# Nanobody variants against a polymerase nucleotidyl transferase domain-containing protein

The target was a polymerase nucleotidyl transferase domain-containing protein from Cyanophyceae.

Target sequence: MLNQPISTVLTQVQQKLKQLYGEQLEKLILYGSQARGTAQPDSDIDILIVLKDVFNYSQESEKISQLIADLCLEYNVLISCAFANSEQLENYDSGFFGNVRKDGLVI

Starting nanobody, numbered sequentially along the chain: QLQLVESGGGLVQAGGSLRLSCTASGSIGVAGWFRQGPGKEREFVAVINRSGSSAYYVDSVKGRFTISRDNAKNTLYLQMNSLKSEDTAVYYCAAFSDPDDPTRYWGKGTRVTVSS

Nothing here was measured; all structures and outcomes were predicted.

## 1. R50V

Against the target, the R50V variant was predicted to perform better than the starting design. Binder Arg50 had only grazed target Met1, Asp42 and Asn76, and valine stayed marginally in touch with Asp42 and Asn76. Neighbouring binder Asn49 gained a hydrogen bond to the target's Asp42 backbone, so the benefit may have been indirect. This variant became the reference, the design to which further mutations were added and compared.

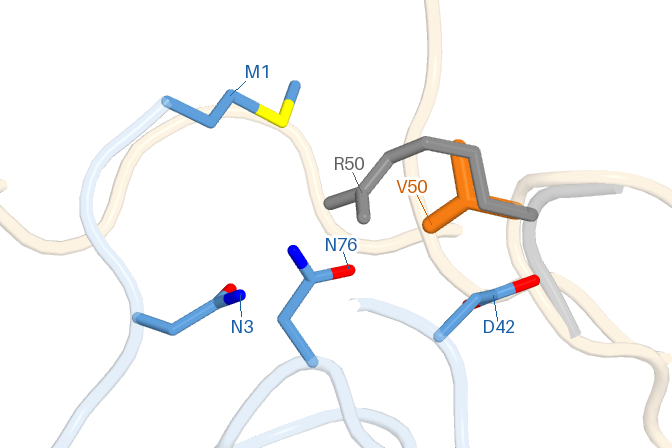
R50V near target Met1, Asp42 and Asn76, with the old side chain gray, the new one orange and target residues blue. These views use one predicted model apiece and draw its polar contacts as dashes; only those that persist from model to model count as bonds in the text.

## 2. N49S/F96R/P99S

N49S/F96R/P99S gave a better predicted binder than the reference. Binder Phe96 had rested against target Leu73, Glu74 and Asn76; arginine kept the Asn76 contact and hydrogen-bonded to the backbone of Leu73 and Glu74. Those residues lay near a helix end, where exposed carbonyls can suit arginine's donor groups. Binder Ser49 gave up asparagine's bonds to target Asp42, while binder Ser99 brushed target Leu2. The credit could not be divided here, and all three mutations were carried forward.

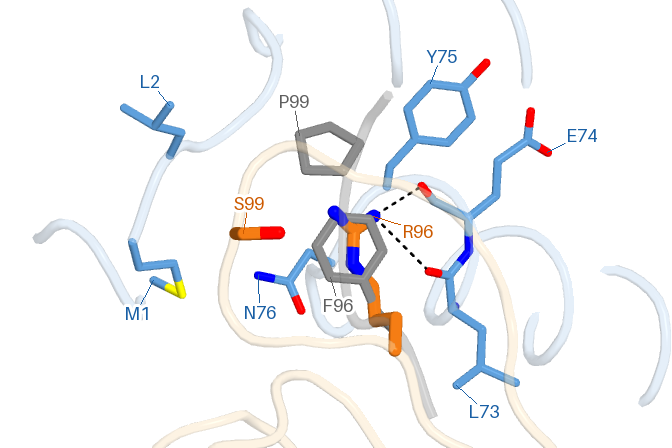
F96R and P99S with target Leu2, Leu73, Glu74 and Asn76.

## 3. V30T/Y56K/D100Y

The V30T/Y56K/D100Y change severely hurt predicted binding. Binder Thr30 added a hydrogen bond to target Asn76 but left Val77. Binder Tyr56 had covered target Ser65 and Ile68, whereas lysine lay against Leu78 and Ser80, and binder position 100 still met target Leu2. Removing the aromatic ring from the helix was one plausible cost. The reference stood.

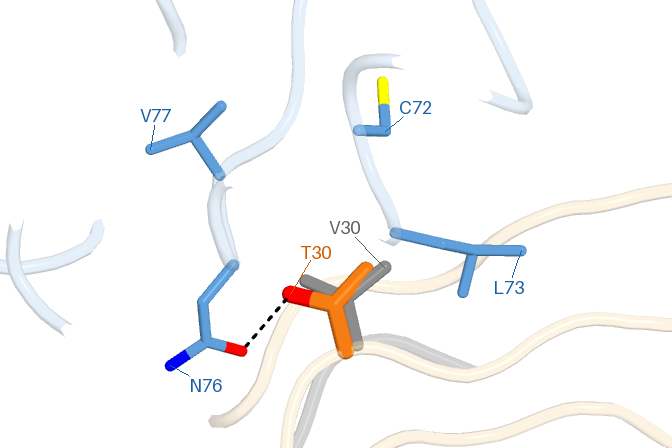
V30T beside target Cys72, Leu73, Asn76 and Val77.

## 4. G29D/S49K/Y56F

The G29D/S49K/Y56F variant was predicted to perform far worse than the reference. Binder Gly29 and Ser49 had lightly touched target Asn76 and Leu78, respectively, and binder Tyr56 had met target Ser65 and Ile68. The variant could not be placed reliably on the target, so no new contacts explained the loss.

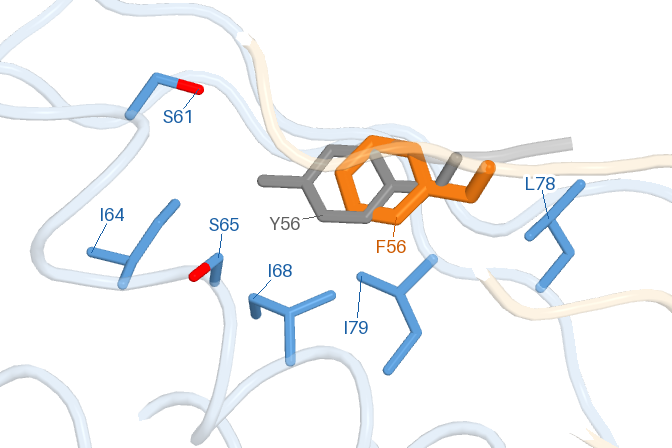
Y56F with target Ser65, Ile68 and Leu78.

## 5. P102H

P102H gave a poorer predicted binder than the reference. Binder Pro102 had just reached target Glu74, whereas histidine hydrogen-bonded to that residue's backbone and leaned on target Tyr75. These added contacts did not explain the decline; proline's rigidity may have helped shape the binder loop.

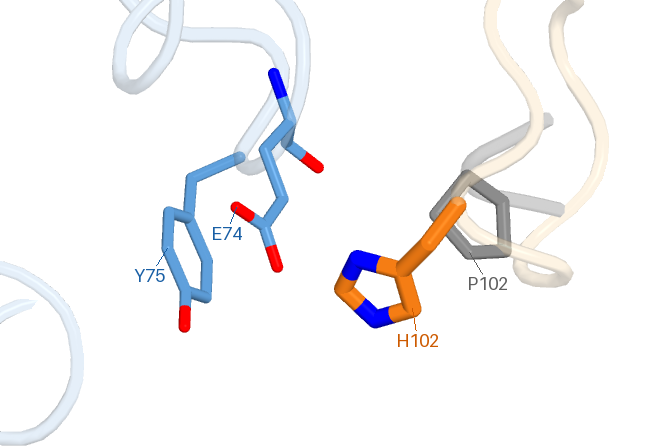
P102H beside target Glu74 and Tyr75.

## 6. R96H/R104K

The R96H/R104K change greatly weakened modelled binding. Binder His96 touched target Leu73 and Asn76 but lacked arginine's bonds to the Leu73 and Glu74 backbone. Binder Lys104 lay against target Leu73 and Glu74, without the former salt bridge and backbone hydrogen bond to Asp70. Either loss of polar anchoring could have mattered.

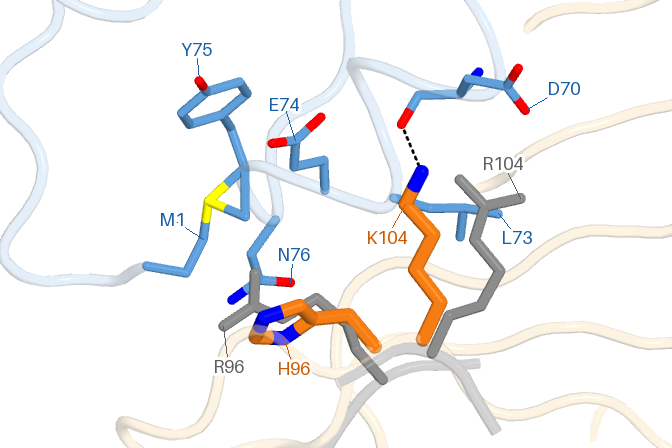
R96H and R104K with target Asp70, Leu73, Glu74 and Asn76.

## 7. R96S

Against the target, the R96S variant was expected to perform worse than the reference. Binder Ser96 retained the hydrogen bond to the target's Leu73 backbone and the contact with Asn76, but not the bond to Glu74. This single mutation showed a preference for arginine, probably because its long, branched end could span neighbouring carbonyls.

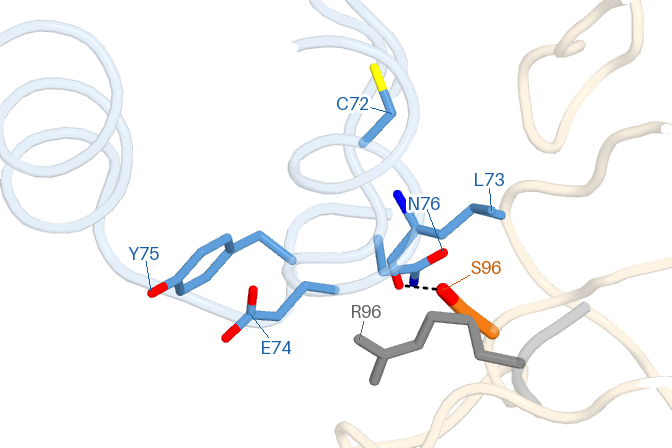
R96S near target Leu73, Glu74 and Asn76.

## 8. S49P/S54N/A55P

S49P/S54N/A55P produced a far poorer predicted binder, with no dependable placement on the target. Binder Ser54 had hydrogen-bonded to target Asp44, while binder Ser49 and Ala55 had skimmed target Leu78. Proline restricts the backbone and removes its amide hydrogen, so local distortion was possible, but no single mutation could be blamed.

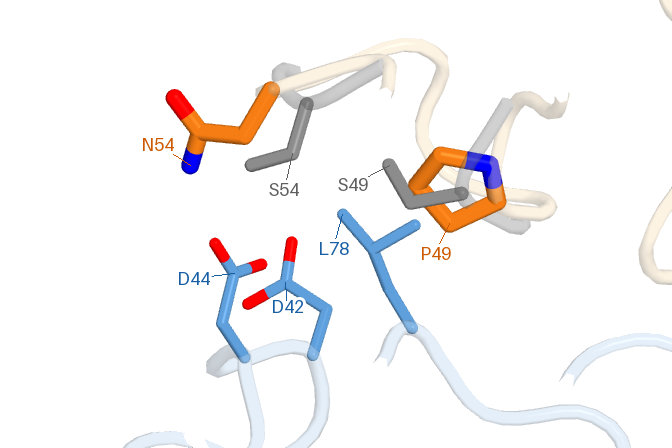
S54N and S49P with target Asp42, Asp44 and Leu78.

## 9. S51N/R96K

The S51N/R96K change sharply reduced predicted binding. Binder Asn51 preserved serine's hydrogen bond to target Asp42. Binder Lys96 still bonded to the target's Glu74 backbone but merely rested against Leu73. The contacts therefore pointed toward position 96, although this step did not isolate it.

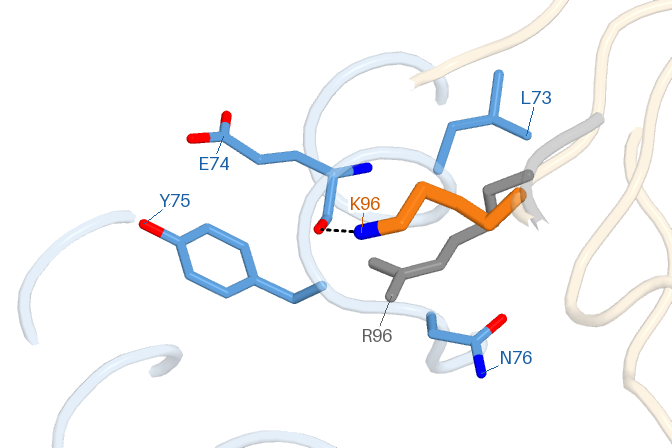
R96K beside target Leu73, Glu74 and Asn76.

## 10. R96W/P102L/R104K

The R96W/P102L/R104K variant was computed to perform far worse than the reference. Binder Trp96 met target Asn76 without bonding to the helix backbone, and binder Leu102 made no lasting contact. Binder Lys104 again lacked the salt bridge to target Asp70. As in step 6, both arginines were gone, and added hydrophobic bulk apparently did not compensate.

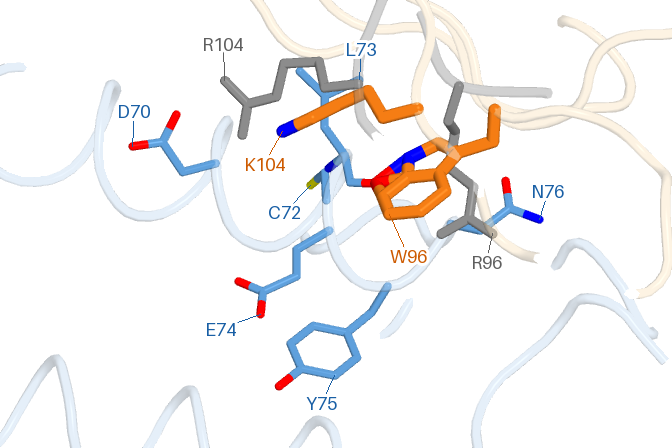
R96W and R104K with target Asp70, Leu73, Glu74 and Asn76.

## 11. S49I

S49I gave a much poorer predicted binder than the reference. Binder Ser49 had scarcely reached target Leu78, whereas isoleucine pressed against both Leu78 and Asp42. A branched hydrocarbon beside a carboxylate can displace water without replacing its hydrogen bonds, which may have been the penalty. The fit also shifted, with binder Phe34 replacing Phe44 in side-chain packing against target Gln66.

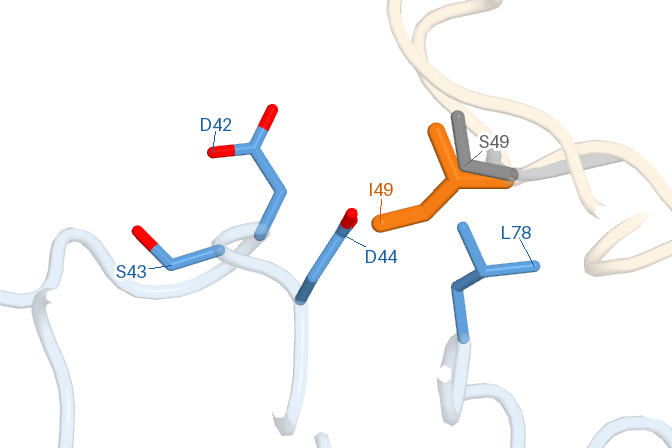
S49I near target Asp42, Asp44 and Leu78.

## 12. V47F/A55L/R104H

The V47F/A55L/R104H change badly hurt predicted binding, and no trustworthy complex emerged. Binder Val47 had contacted target Cys72, binder Ala55 had grazed target Leu78, and binder Arg104 had paired with target Asp70. Crowding by larger side chains and loss of that salt bridge were possible but unresolved causes.

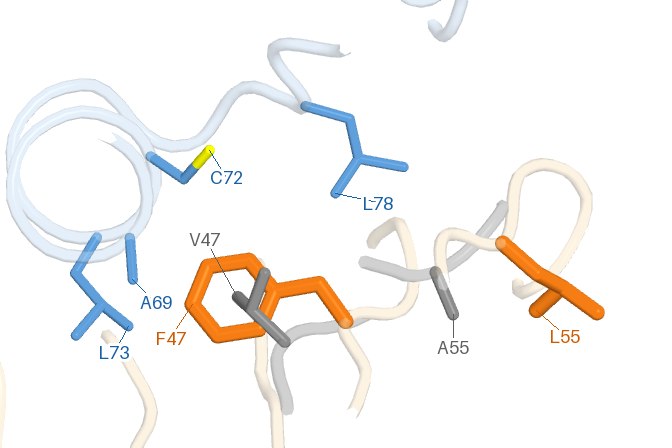
V47F and A55L with target Ala69, Cys72, Leu73 and Leu78.

## 13. V30T

Against the target, the V30T variant was predicted to perform on par with the reference, which kept valine. Binder Thr30, similar in shape, preserved the contacts with target Cys72, Leu73 and Asn76. Its extra hydrogen bond to Asn76 may have offset the lost contact with target Val77. The decline in step 3 thus probably involved Y56K, D100Y or both.

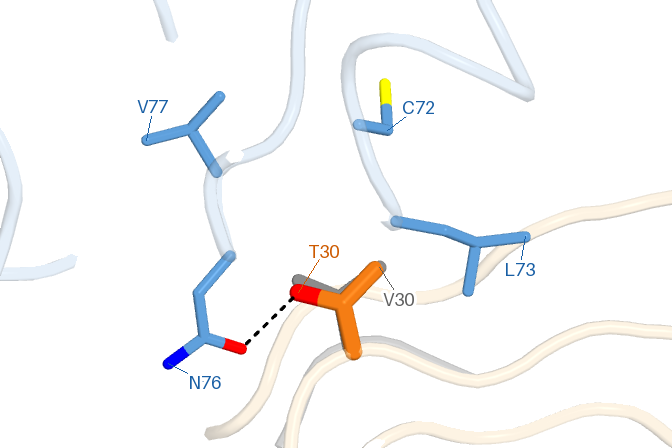
V30T among target Cys72, Leu73, Asn76 and Val77.

## 14. V50R/Y56F

V50R/Y56F gave a better predicted binder and became the new reference. Binder Arg50 settled against target Asn76, which valine had only brushed. Binder Phe56 kept target Ser65 but left Ile68, and binder Val47 gained contact with target Leu78. Since removing Arg50 had helped in step 1, either its value depended on the surrounding mutations or Y56F supplied the gain.

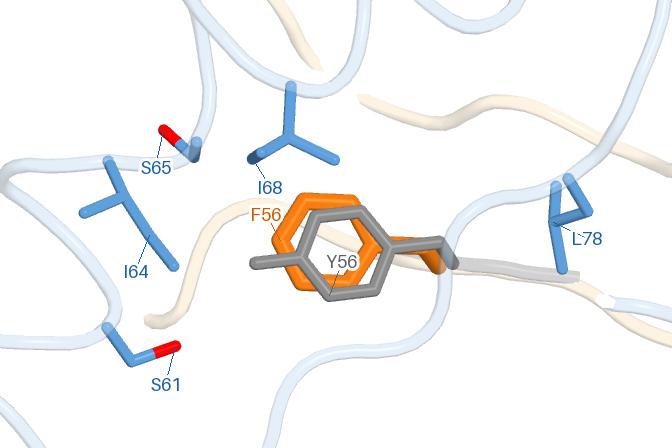
Y56F beside target Ser65, Ile68 and Leu78.

## 15. S49K/R50T/S51R

The S49K/R50T/S51R change hurt modelled binding relative to the new reference. Binder Lys49 formed a salt bridge with target Asp44 and bonded to the Asp42 backbone, binder Thr50 hydrogen-bonded to target Asn76, and binder Arg51 found no stable partner. Losses elsewhere may have outweighed the new bonds: binder Val47 left target Leu78, and binder Asp98 lost its hydrogen bond to target Asn76.

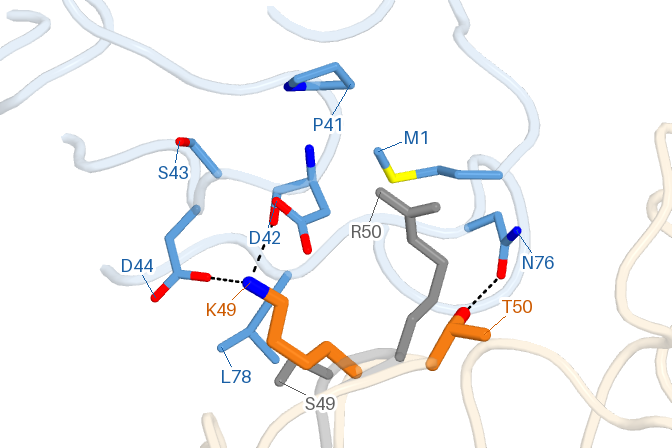
R50T and S49K with target Asp42, Asp44 and Asn76.

## 16. G29K/D98N

The G29K/D98N variant was expected to perform far worse than the reference. Binder Lys29, like glycine, hardly touched target Asn76, while binder Asn98 lost aspartate's hydrogen bond to that residue. An amide accepts hydrogen bonds more weakly than a carboxylate, but replacing a flexible glycine could also have strained the binder.

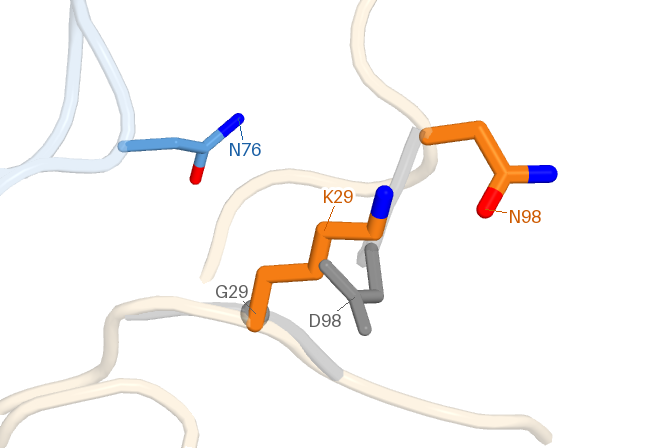
D98N and G29K near target Asn76, with the old binder laid onto the new pose.

## 17. R96K

R96K alone gave a far poorer predicted binder than the reference. As in step 9, binder Lys96 kept the bond to the target's Glu74 backbone and lost the one to Leu73. Binder Val30, Arg50 and Phe56 also lost contacts. Positive charge was evidently insufficient, suggesting that the spread of arginine's hydrogen-bond donors mattered.

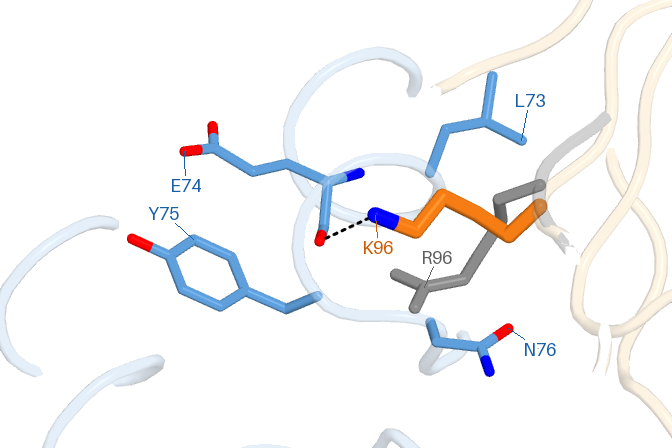
R96K with target Leu73, Glu74, Tyr75 and Asn76.

## 18. S49D/S54G/R104H

The S49D/S54G/R104H change greatly hurt predicted binding. Binder Asp49 brought a like charge close to target Asp44, just as binder Gly54 gave up serine's hydrogen bond to it. Binder His104 retained contact with target Leu73 but lost the Asp70 salt bridge. Each mutation plausibly worsened the match to this acidic surface.

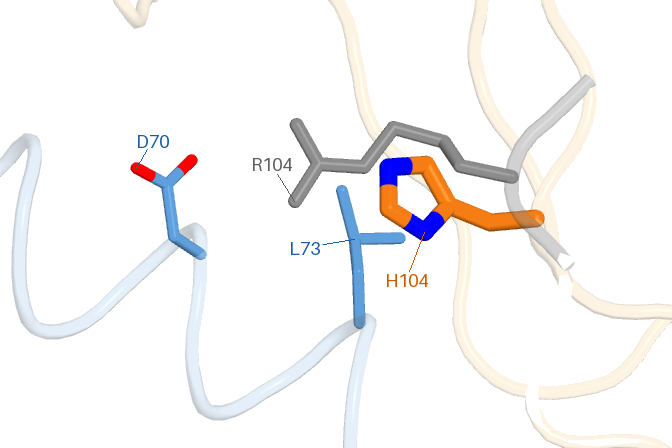
R104H beside target Asp70 and Leu73.

## The final design and the target's preferences

The best design came from step 14 and was predicted to bind far better than the start. It carried N49S/Y56F/F96R/P99S, with position 50 back at its original arginine.

Final sequence: QLQLVESGGGLVQAGGSLRLSCTASGSIGVAGWFRQGPGKEREFVAVISRSGSSAFYVDSVKGRFTISRDNAKNTLYLQMNSLKSEDTAVYYCAARSDSDDPTRYWGKGTRVTVSS

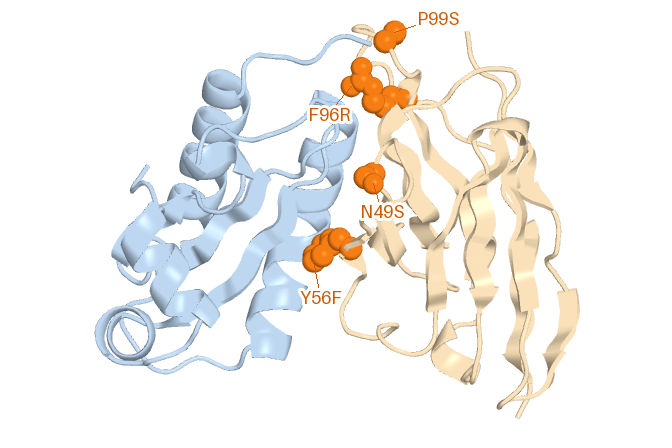
The whole final complex, with the target pale blue, the binder pale orange and side chains that differ from the start as orange spheres.

The predictions most clearly favored arginine at binder position 96, bonding to the target's Leu73 and Glu74 backbone; neither serine nor lysine matched it. They also favored binder Arg104 against target Asp70, binder Ser54 against target Asp44 and binder Asp98 against target Asn76, although these were only changed alongside other mutations.

Around these polar anchors, binder Phe34, Phe44 and Phe56 lined the target helix from Ser65 to Leu73, and binder Val47 met target Leu78. Binder position 30 accepted either valine or threonine, both compact and branched.

The predictions favored keeping the binder's small, polar Ser49 and rigid Pro102, and avoiding isoleucine and histidine at those respective sites. Less directly, they argued against prolines at binder positions 49 and 55, and against negative charge beside target Asp44.